# A nanobody against the helical face of Csm2

The surface this nanobody covers is built from helices, where methionine, alanine and tyrosine side chains lie alongside charged arginine, lysine and glutamate. It belongs to the CRISPR system Cms protein Csm2 from Pseudomonadota.

Target sequence: MANHIPGRGTSAPRPNSSNPGYRSSDERARRDDEPNIDTSRIRFGDQIAPTLYSDVAEAAARSIADTSMRDANKATQLRRFYDELVMLQGKVGNSEDRFHAQAPYIQMLKAKVAYAMGRKKVDANFDRLLRHIVDQATDHRSLAQAKLFMEAFMAFYKVHRPQD

Starting nanobody: EVQLVESGGGLVQPGGSLTLSCAASGSTSSIHFTAWYRQAPGKKRELVAGIFDNGATFYMDSVKGRFTISRDNAKNSVYLQMNSLRAEDTAVYYCAATTREMASSEEDFQYWGQGTLVTVSS

Predicted complex (target, then binder):
Amino acid sequence: MANHIPGRGTSAPRPNSSNPGYRSSDERARRDDEPNIDTSRIRFGDQIAPTLYSDVAEAAARSIADTSMRDANKATQLRRFYDELVMLQGKVGNSEDRFHAQAPYIQMLKAKVAYAMGRKKVDANFDRLLRHIVDQATDHRSLAQAKLFMEAFMAFYKVHRPQD
Amino acid sequence: EVQLVESGGGLVQPGGSLTLSCAASGSTSSIHFTAWYRQAPGKKRELVAGIFDNGATFYMDSVKGRFTISRDNAKNSVYLQMNSLRAEDTAVYYCAATTREMASSEEDFQYWGQGTLVTVSS
């Protein structure tokens, strides 16, 4: 049961939501510090799931909206990452040469999300999600898929976390 | 009204080390991200490493593990420690700074130094 959750086989997702006992504070603190979002269904490349921009994006949006950090993951903050990805994809277009020219800034998104997490603007789940998306964006085509995924994600995110 | 001055470049042999300095003056409290760029002869300028005002760092894969970026707030300075230098690290190194939180190109950096030359040659 508990052990196939995203990110950790040790245990424990749905925990005992009713009465976590004396372990609940340790488990909460650990879960708050460690990401548990499942990114395994988010794959870019030559063949993508028919539901990548629908069910998969919505599941990710639900996971990110469900944060214990009250001031983290505000839609306006997450939109800044989406907007930058749109700009980078626009600079790349359909050109693999331009993809390689922009690759440093695409990779720098990982440092920018770590920066936002250090300022408590995003949580560890969004950090894992964005790093995964950037790691999957390996050419101009998968970068375009990354942009479309984040577009769908942001649309669903507005539903699950309306105007902050 | 920020000025950046690089120093520390020079000639070293492969496997050697150098430390570059970027001294900032003026309205430095508005800077969110400082980066080192380099431009090898005949090539486009490329990002090497960067550091945010809270200490978070970024490295290109080609220098990760060999270069370390750091900052000293008391001296308003950013440093690039370069170890295990290779011939392909030969370039003019530029310090650049931005007030933007989301820089996505060279054009997002408002302040640039004049560069310092690093030559790695046997």
């Amino acid at each position: 049961m508990a052990n196939h959750i995203p990110g950790r086989g040790t245990s424990a997702p749905r925990p005992n939501s009713s009465n976590p006992g004396y372990r609940s504070s340790d488990e909460r603190a650990r879960r708050d510090d460690e990401p548990n979002i499942d990114t395994s269904r988010i794959r870019f490349g030559d063949q993508i799931a028919p539901t990548l921009y629908s069910d998969v994006a919505e599941a990710a949006a639900r996971s990110i909206a469900d944060t214990s950090m009250r001031d983290a993951n505000k839609a306006t903050q997450l939109r800044r990452f989406y907007d930058e990805l749109v700009m980078l994809q626009g600079k790349v277009g359909n050109s693999e040469d331009r993809f390689h020219a922009q690759a440093p800034y695409i990779q720098m998104l990982k440092a920018k999300v770590a920066y936002a997490m250090g300022r408590k603007k995003v949580d560890a789940n969004f950090d894992r999600l964005l790093r995964h998306i950037v790691d999957q964006a390996t050419d101009h085509r998968s970068l375009a898929q990354a942009k479309l995924f984040m577009e769908a994600f942001m649309a669903f995110y507005k539903v699950h976390r309306p105007q902050d | 009204e920020v000025q950046l001055v690089e120093s520390g470049g020079g000639l070293v042999q492969p496997g050697g080390s150098l430390t570059l300095s970027c001294a900032a003056s003026g309205s430095t409290s508005s800077i969110h991200f400082t980066a080192w760029y380099r431009q090898a002869p005949g090539k486009k300028r490329e990002l090497v490493a960067g550091i945010f005002d809270n200490g978070a760092t970024f490295y290109m894969d080609s220098v990760k593990g060999r270069f370390t970026i750091s900052r000293d707030n008391a001296k308003n300075s950013v440093y690039l420690q370069m170890n295990s230098l290779r011939a392909e690290d030969t370039a003019v190194y530029y310090c650049a700074a931005t007030t933007r939180e989301m820089a996505s190109s060279e054009e997002d950096f408002q302040y640039w130094g004049q560069g310092t030359l690093v030559t790695v040659s046997s």

Residues are numbered sequentially along each chain, without an antibody numbering scheme. All structures and effects on binding described here are computed estimates, and none has been tested by experiment. Each design makes one edit to the working design, the best variant so far, which at first is the starting nanobody.

## Contacts across the three binding loops

What happens when CDR1 is edited from phenylalanine 33 to tryptophan?

Predicted affinity decreases sharply. Phe33 rests against the target's Met108, whereas the tryptophan variant cannot be placed reliably on the target. The larger ring may not fit the space beside the methionine.

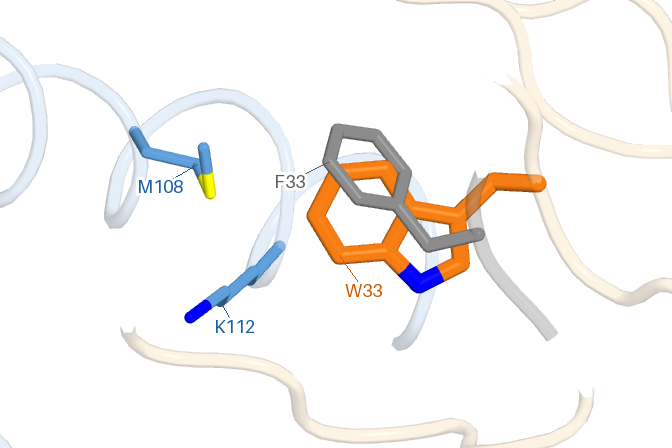
Phenylalanine 33 (gray) to tryptophan (orange), with the target's Met108 and Lys112 in blue. Each close-up shows one of several predicted models, with close polar atoms joined by dashes; the text counts only contacts that most of the models share.

How does glutamate 101 to glutamine, in CDR3, fare?

Predicted binding is greatly reduced. Glu101 forms a salt bridge with the target's Arg80, and with glutamine the model finds no dependable binding arrangement. Since glutamine is similar in size but neutral, the missing charge is the likely cause.

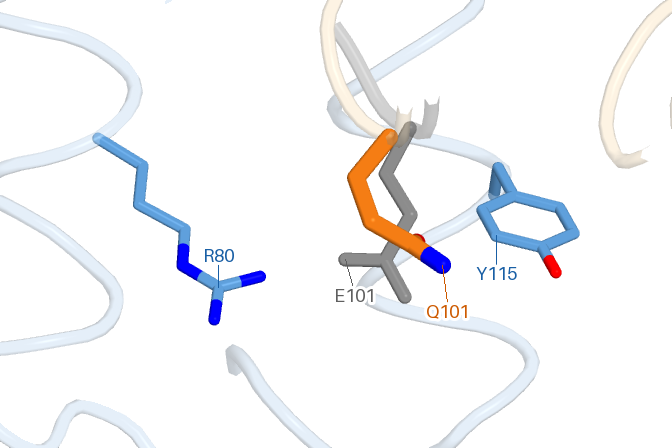
Glutamate 101 to glutamine, with the target's Arg80 and Tyr115.

What about serine 104 to glutamine, further along the same loop?

This edit brings a large decrease in predicted affinity. The binder's Ser104 sits against the target's Glu84. A longer side chain may crowd that spot, although the modeled complex is too uncertain to show it.

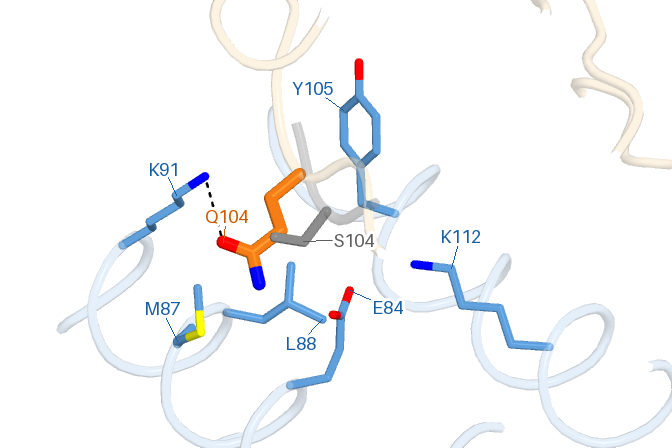
Serine 104 to glutamine, among target residues including Glu84, Met87 and Lys112.

What is the effect of phenylalanine 52 to histidine in CDR2?

Predicted binding is much reduced. Phe52 lies against the target's Ala111, Lys112 and Tyr115, while the histidine variant has no well-defined placement. A smaller, more polar ring is probably a poor match for the hydrocarbon parts of these residues.

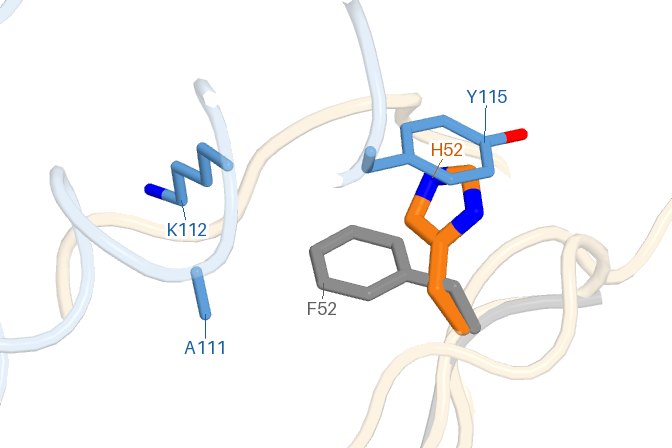
Phenylalanine 52 to histidine, overlaid on the earlier design's pose, with the target's Ala111, Lys112 and Tyr115.

How does the nearby edit of asparagine 54 to leucine turn out?

Predicted affinity decreases steeply. Asn54 touches the target's Tyr115, but no trustworthy contacts can be assigned to leucine. The loop may depend on asparagine's polarity or backbone preferences.

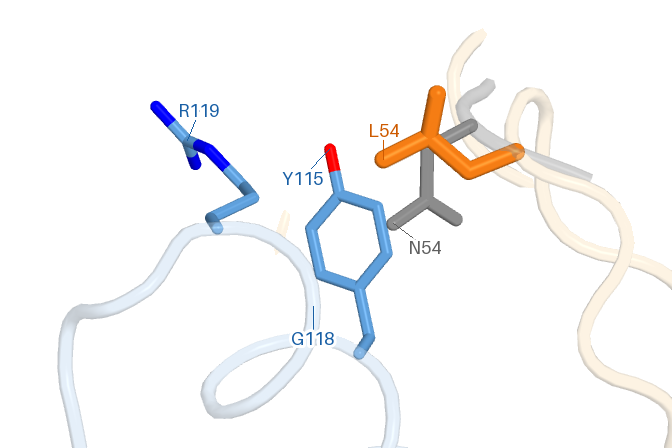
Asparagine 54 to leucine, with the target's Tyr115, Gly118 and Arg119.

Back in CDR1, what does phenylalanine 33 to leucine do?

Predicted binding is strongly reduced, and the starting nanobody remains the working design. Without the phenyl ring against the target's Met108, the binder's position becomes uncertain. Taken with the tryptophan result, this suggests that the site needs phenylalanine's size and flat shape as well as its hydrophobicity.

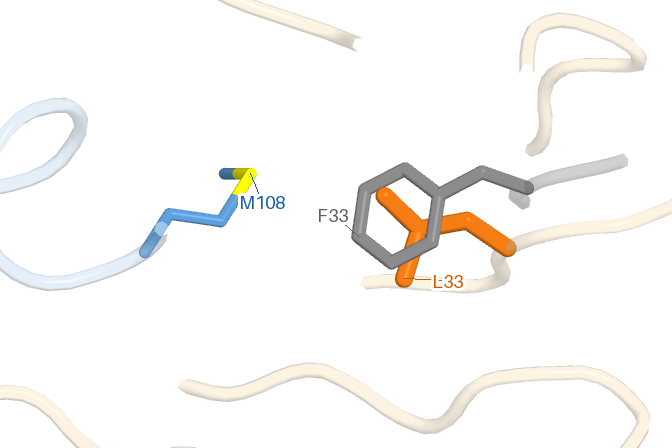
Phenylalanine 33 to leucine, beside the target's Met108.

## Along the target helix from Ala111 to Arg119

What follows from changing alanine 56 to valine in CDR2?

Predicted affinity increases greatly, and this becomes the working design. Ala56 only grazes the target's Tyr115, whereas valine settles against Ala111, Ala114 and Tyr115. Alanines leave shallow spaces on a helix surface, and valine's added methyl groups plausibly fill one.

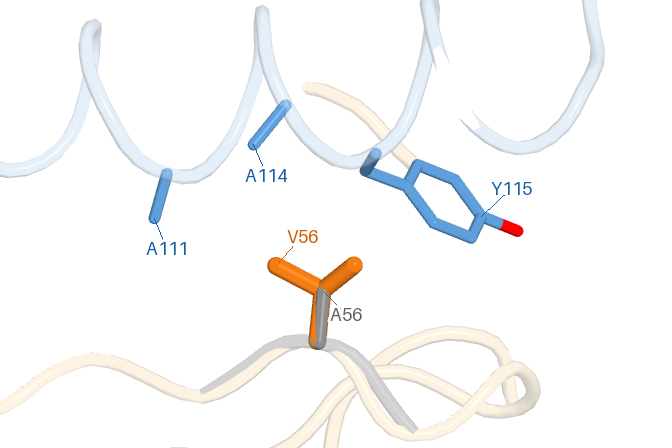
Alanine 56 to valine, with the old binder overlaid on the new pose beside the target's Ala111, Ala114 and Tyr115.

How does the binder respond to alanine 103 to proline in CDR3?

Predicted binding is improved, so Pro103 joins Val56 in the working design. Both alanine and proline make a backbone hydrogen bond to the target's Lys112. Elsewhere, the binder's Phe58 takes over from its framework Met60 in touching the target's Pro104. These contacts do not clearly explain the gain, but proline restricts the backbone and may hold the loop in a suitable shape.

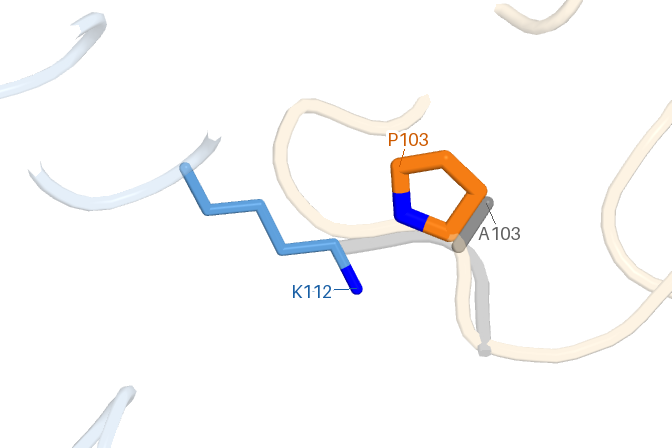
Alanine 103 to proline, with the target's Lys112.

On this background, what does asparagine 54 to methionine do?

Predicted affinity decreases, and Asn54 stays. Methionine keeps asparagine's contact with the target's Tyr115 and extends to Gly118 and Arg119, so touching more of the target is no guarantee of a gain. As with leucine, a hydrophobic side chain seems to suit this position less well than a compact polar one.

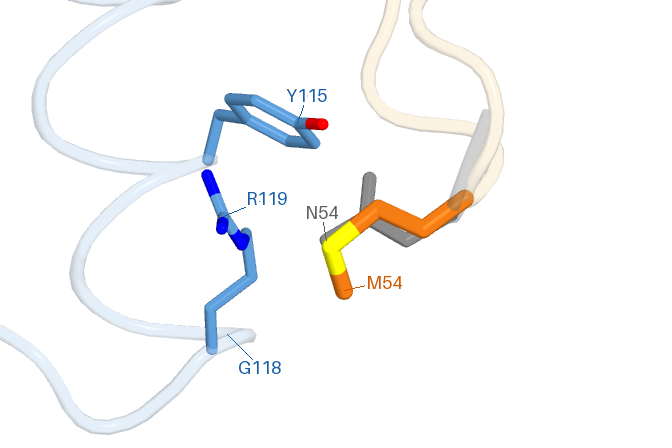
Asparagine 54 to methionine, with the target's Tyr115, Gly118 and Arg119.

## CDR3 beside the target's Glu84

What comes of changing the binder's serine 104 to lysine?

Predicted binding is reduced. Lysine keeps serine's contact with the target's Glu84 and reaches Met87, but forms no salt bridge despite its positive charge. The binder's framework also loses its hold on the target's Tyr105, both the hydrogen bond from Tyr37 and the packing from Leu47. Accommodating the long side chain may shift the nanobody.

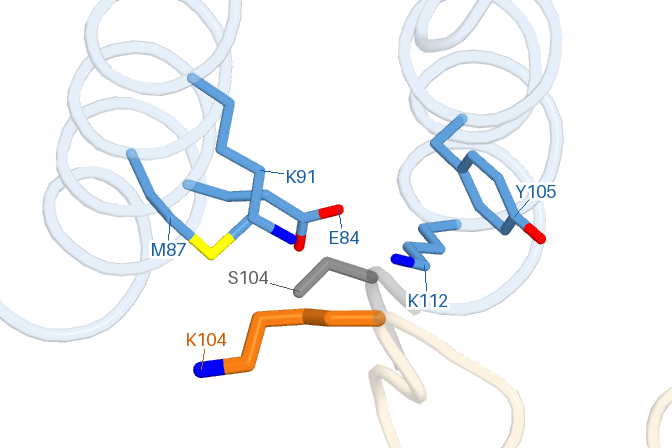
Serine 104 to lysine, with target residues including Glu84, Met87 and Tyr105.

And serine 104 to valine?

Here the decrease in predicted affinity is large. Valine also touches the target's Glu84 and Met87, while the binder's Leu47 parts from the target's Tyr105. A branched hydrocarbon in place of a hydroxyl is probably a poor neighbor for the glutamate's charge.

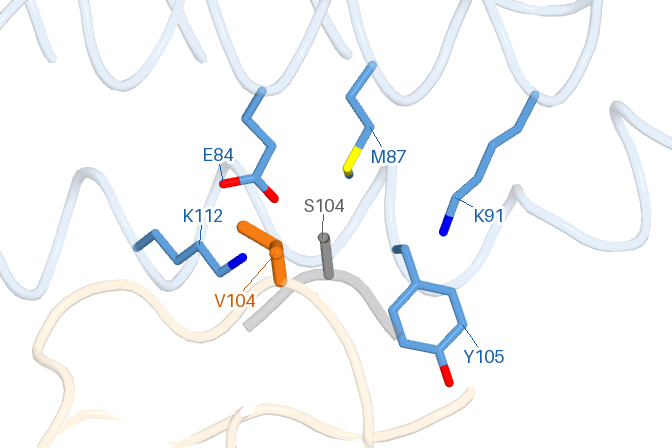
Serine 104 to valine, with target residues including Glu84, Met87 and Lys91.

What does an aromatic edit, serine 104 to phenylalanine, bring?

Predicted binding is heavily reduced. The ring meets the target's Glu84 and Met87, but the binder's Leu47 separates from Tyr105 and Met108 on the target. A hydrogen bond from the binder's His32 to the target's Tyr115 also disappears. Bulk here appears to disturb other parts of the interface, and the working design keeps serine.

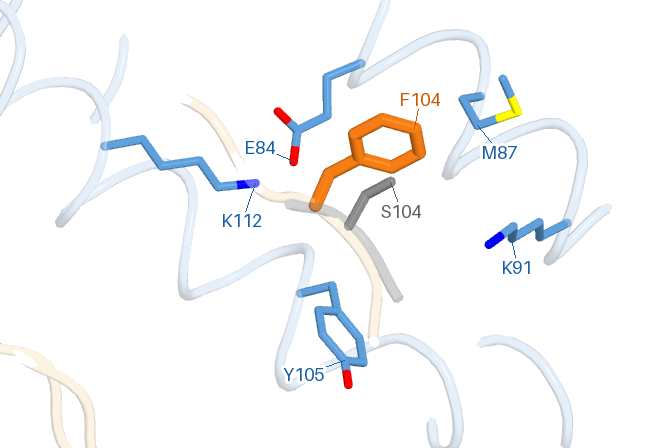
Serine 104 to phenylalanine, with target residues including Glu84, Met87 and Tyr105.

## The CDR2 surface and neighboring CDR3

How does phenylalanine 52 to leucine compare with the working design?

Its predicted affinity decreases by a wide margin. Phenylalanine spans the target's Ala111, Lys112 and Tyr115, but leucine retains only Tyr115. The binder's Met102 also loses touch with the target's Arg80, and new contacts elsewhere do not compensate. A broad ring seems necessary to cover this stretch of helix.

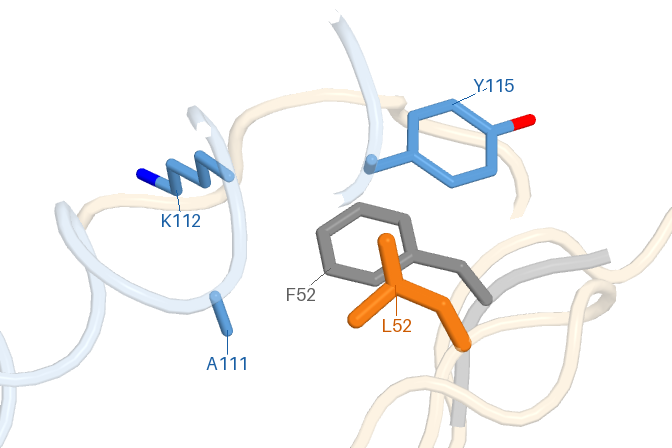
Phenylalanine 52 to leucine, with the target's Ala111, Lys112 and Tyr115.

What about phenylalanine 58 to leucine, later in CDR2?

Predicted binding is sharply reduced. Phe58 covers the target's Pro104, Gln107, Met108 and Ala111, whereas leucine reaches only Met108 and Ala111. The binder's Met60 returns to the target's Pro104, but its Leu47 comes away from Tyr105 and Met108. The ring probably supports a continuous nonpolar patch shared by loop and framework.

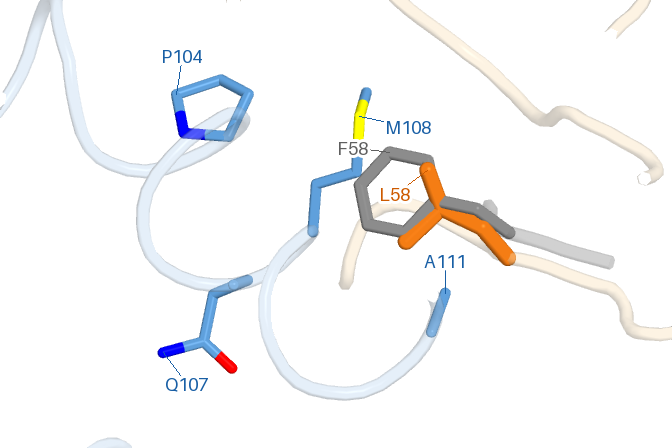
Phenylalanine 58 to leucine, with the target's Pro104, Gln107, Met108 and Ala111.

Where does aspartate 53 to asparagine leave the binder?

Predicted binding is essentially unchanged, and the working design keeps Asp53. Either residue lies against the target's Tyr115 and hydrogen bonds to it, which suggests that this contact does not need a negative charge. Some packing shifts elsewhere, with little net effect.

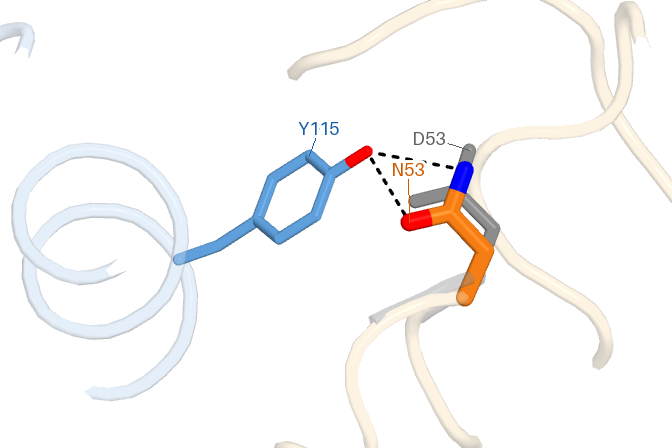
Aspartate 53 to asparagine, beside the target's Tyr115.

What happens on going from valine 56 to phenylalanine?

Predicted affinity decreases greatly. In the working design, Val56 nestles against the target's Ala111 and Ala114. Phenylalanine gives up Ala111 and lies further along the helix, on Ala114, Tyr115 and Gly118, while the binder's Phe58 loses the target's Pro104. Alanine thus appears too small for this space and phenylalanine too large.

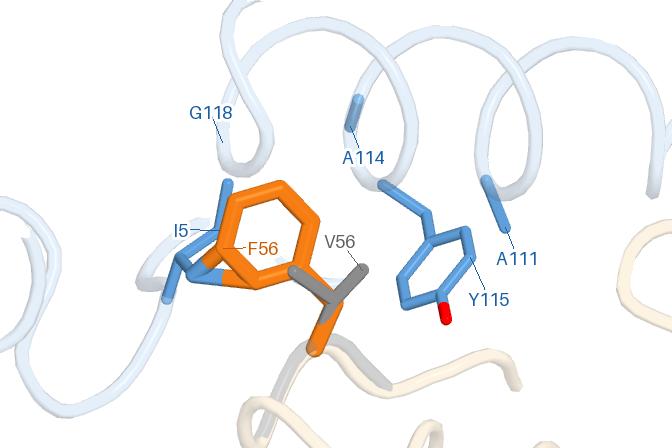
Valine 56 to phenylalanine, with the old binder overlaid on the new pose near the target's Ala111, Ala114, Tyr115 and Gly118.

In CDR3, how does serine 104 to tyrosine fare?

Predicted binding is much reduced. Tyrosine adds the target's Met87 to the existing Glu84 contact, but the target's Tyr115 loses its hydrogen bond with the binder's His32 and its packing with Glu101. A hydroxyl on a large ring apparently cannot stand in for serine's. Every replacement tried here is larger than serine, which points to limited room.

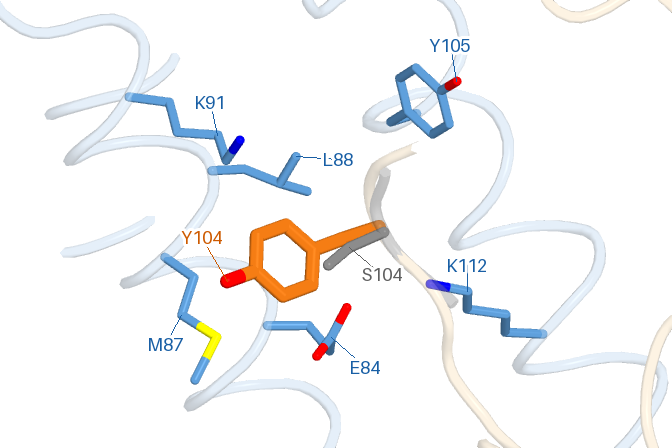
Serine 104 to tyrosine, with target residues including Glu84, Met87 and Leu88.

What is the result of phenylalanine 52 to tyrosine in CDR2?

Predicted affinity increases, and Tyr52 enters the working design. Tyrosine preserves the ring's contacts with the target's Ala111, Lys112 and Tyr115, and the binder's Ser104 gains a hydrogen bond to the target's Glu84. Keeping the six-membered ring probably sets this edit apart from histidine and leucine. The added hydroxyl has no evident partner, so its benefit may be indirect.

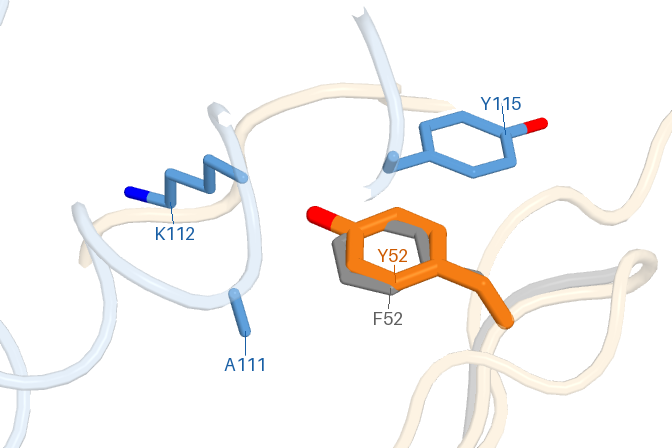
Phenylalanine 52 to tyrosine, with the target's Ala111, Lys112 and Tyr115.

## The interface as a whole

The best design combines alanine 56 to valine, alanine 103 to proline and phenylalanine 52 to tyrosine. Its predicted binding is greatly improved over the start, and its interface is modeled with confidence.

Final nanobody: EVQLVESGGGLVQPGGSLTLSCAASGSTSSIHFTAWYRQAPGKKRELVAGIYDNGVTFYMDSVKGRFTISRDNAKNSVYLQMNSLRAEDTAVYYCAATTREMPSSEEDFQYWGQGTLVTVSS

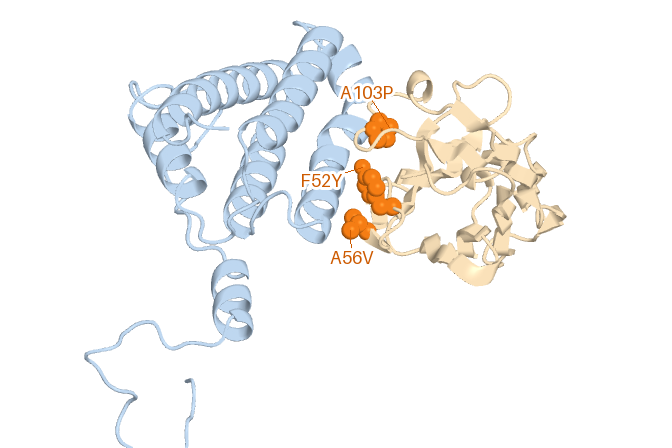
The final complex, with the target in pale blue, the binder in pale orange and the side chains that differ from the start as orange spheres.

Along the target's Pro104 to Tyr115, the predictions favor closely fitted rings and nonpolar groups. On the binder, that means phenylalanine at 33 and 58 around the target's Met108, a six-membered ring at 52, preferably tyrosine, and valine at 56 against the target's Ala111 and Ala114. The binder's polar His32, Asp53 and Asn54 meet the target's Tyr115, with asparagine serving about equally well at 53. Framework residues Tyr37 and Leu47 hold the target's Tyr105.

In CDR3, the predictions favor a negative charge at 101, where glutamate pairs with the target's Arg80 and Arg119 in the final model. Beside it, Met102 lies across the target's Arg80, Phe81, Glu84 and Lys112. Proline is preferred at 103, and at 104 a small serine that hydrogen bonds to the target's Glu84.

The edits to avoid, by these predictions, are enlarging binder position 104, neutralizing 101, making 54 hydrophobic, putting histidine at 52, replacing the rings at 33, 52 or 58 with leucine, and placing an oversized ring at 33 or 56.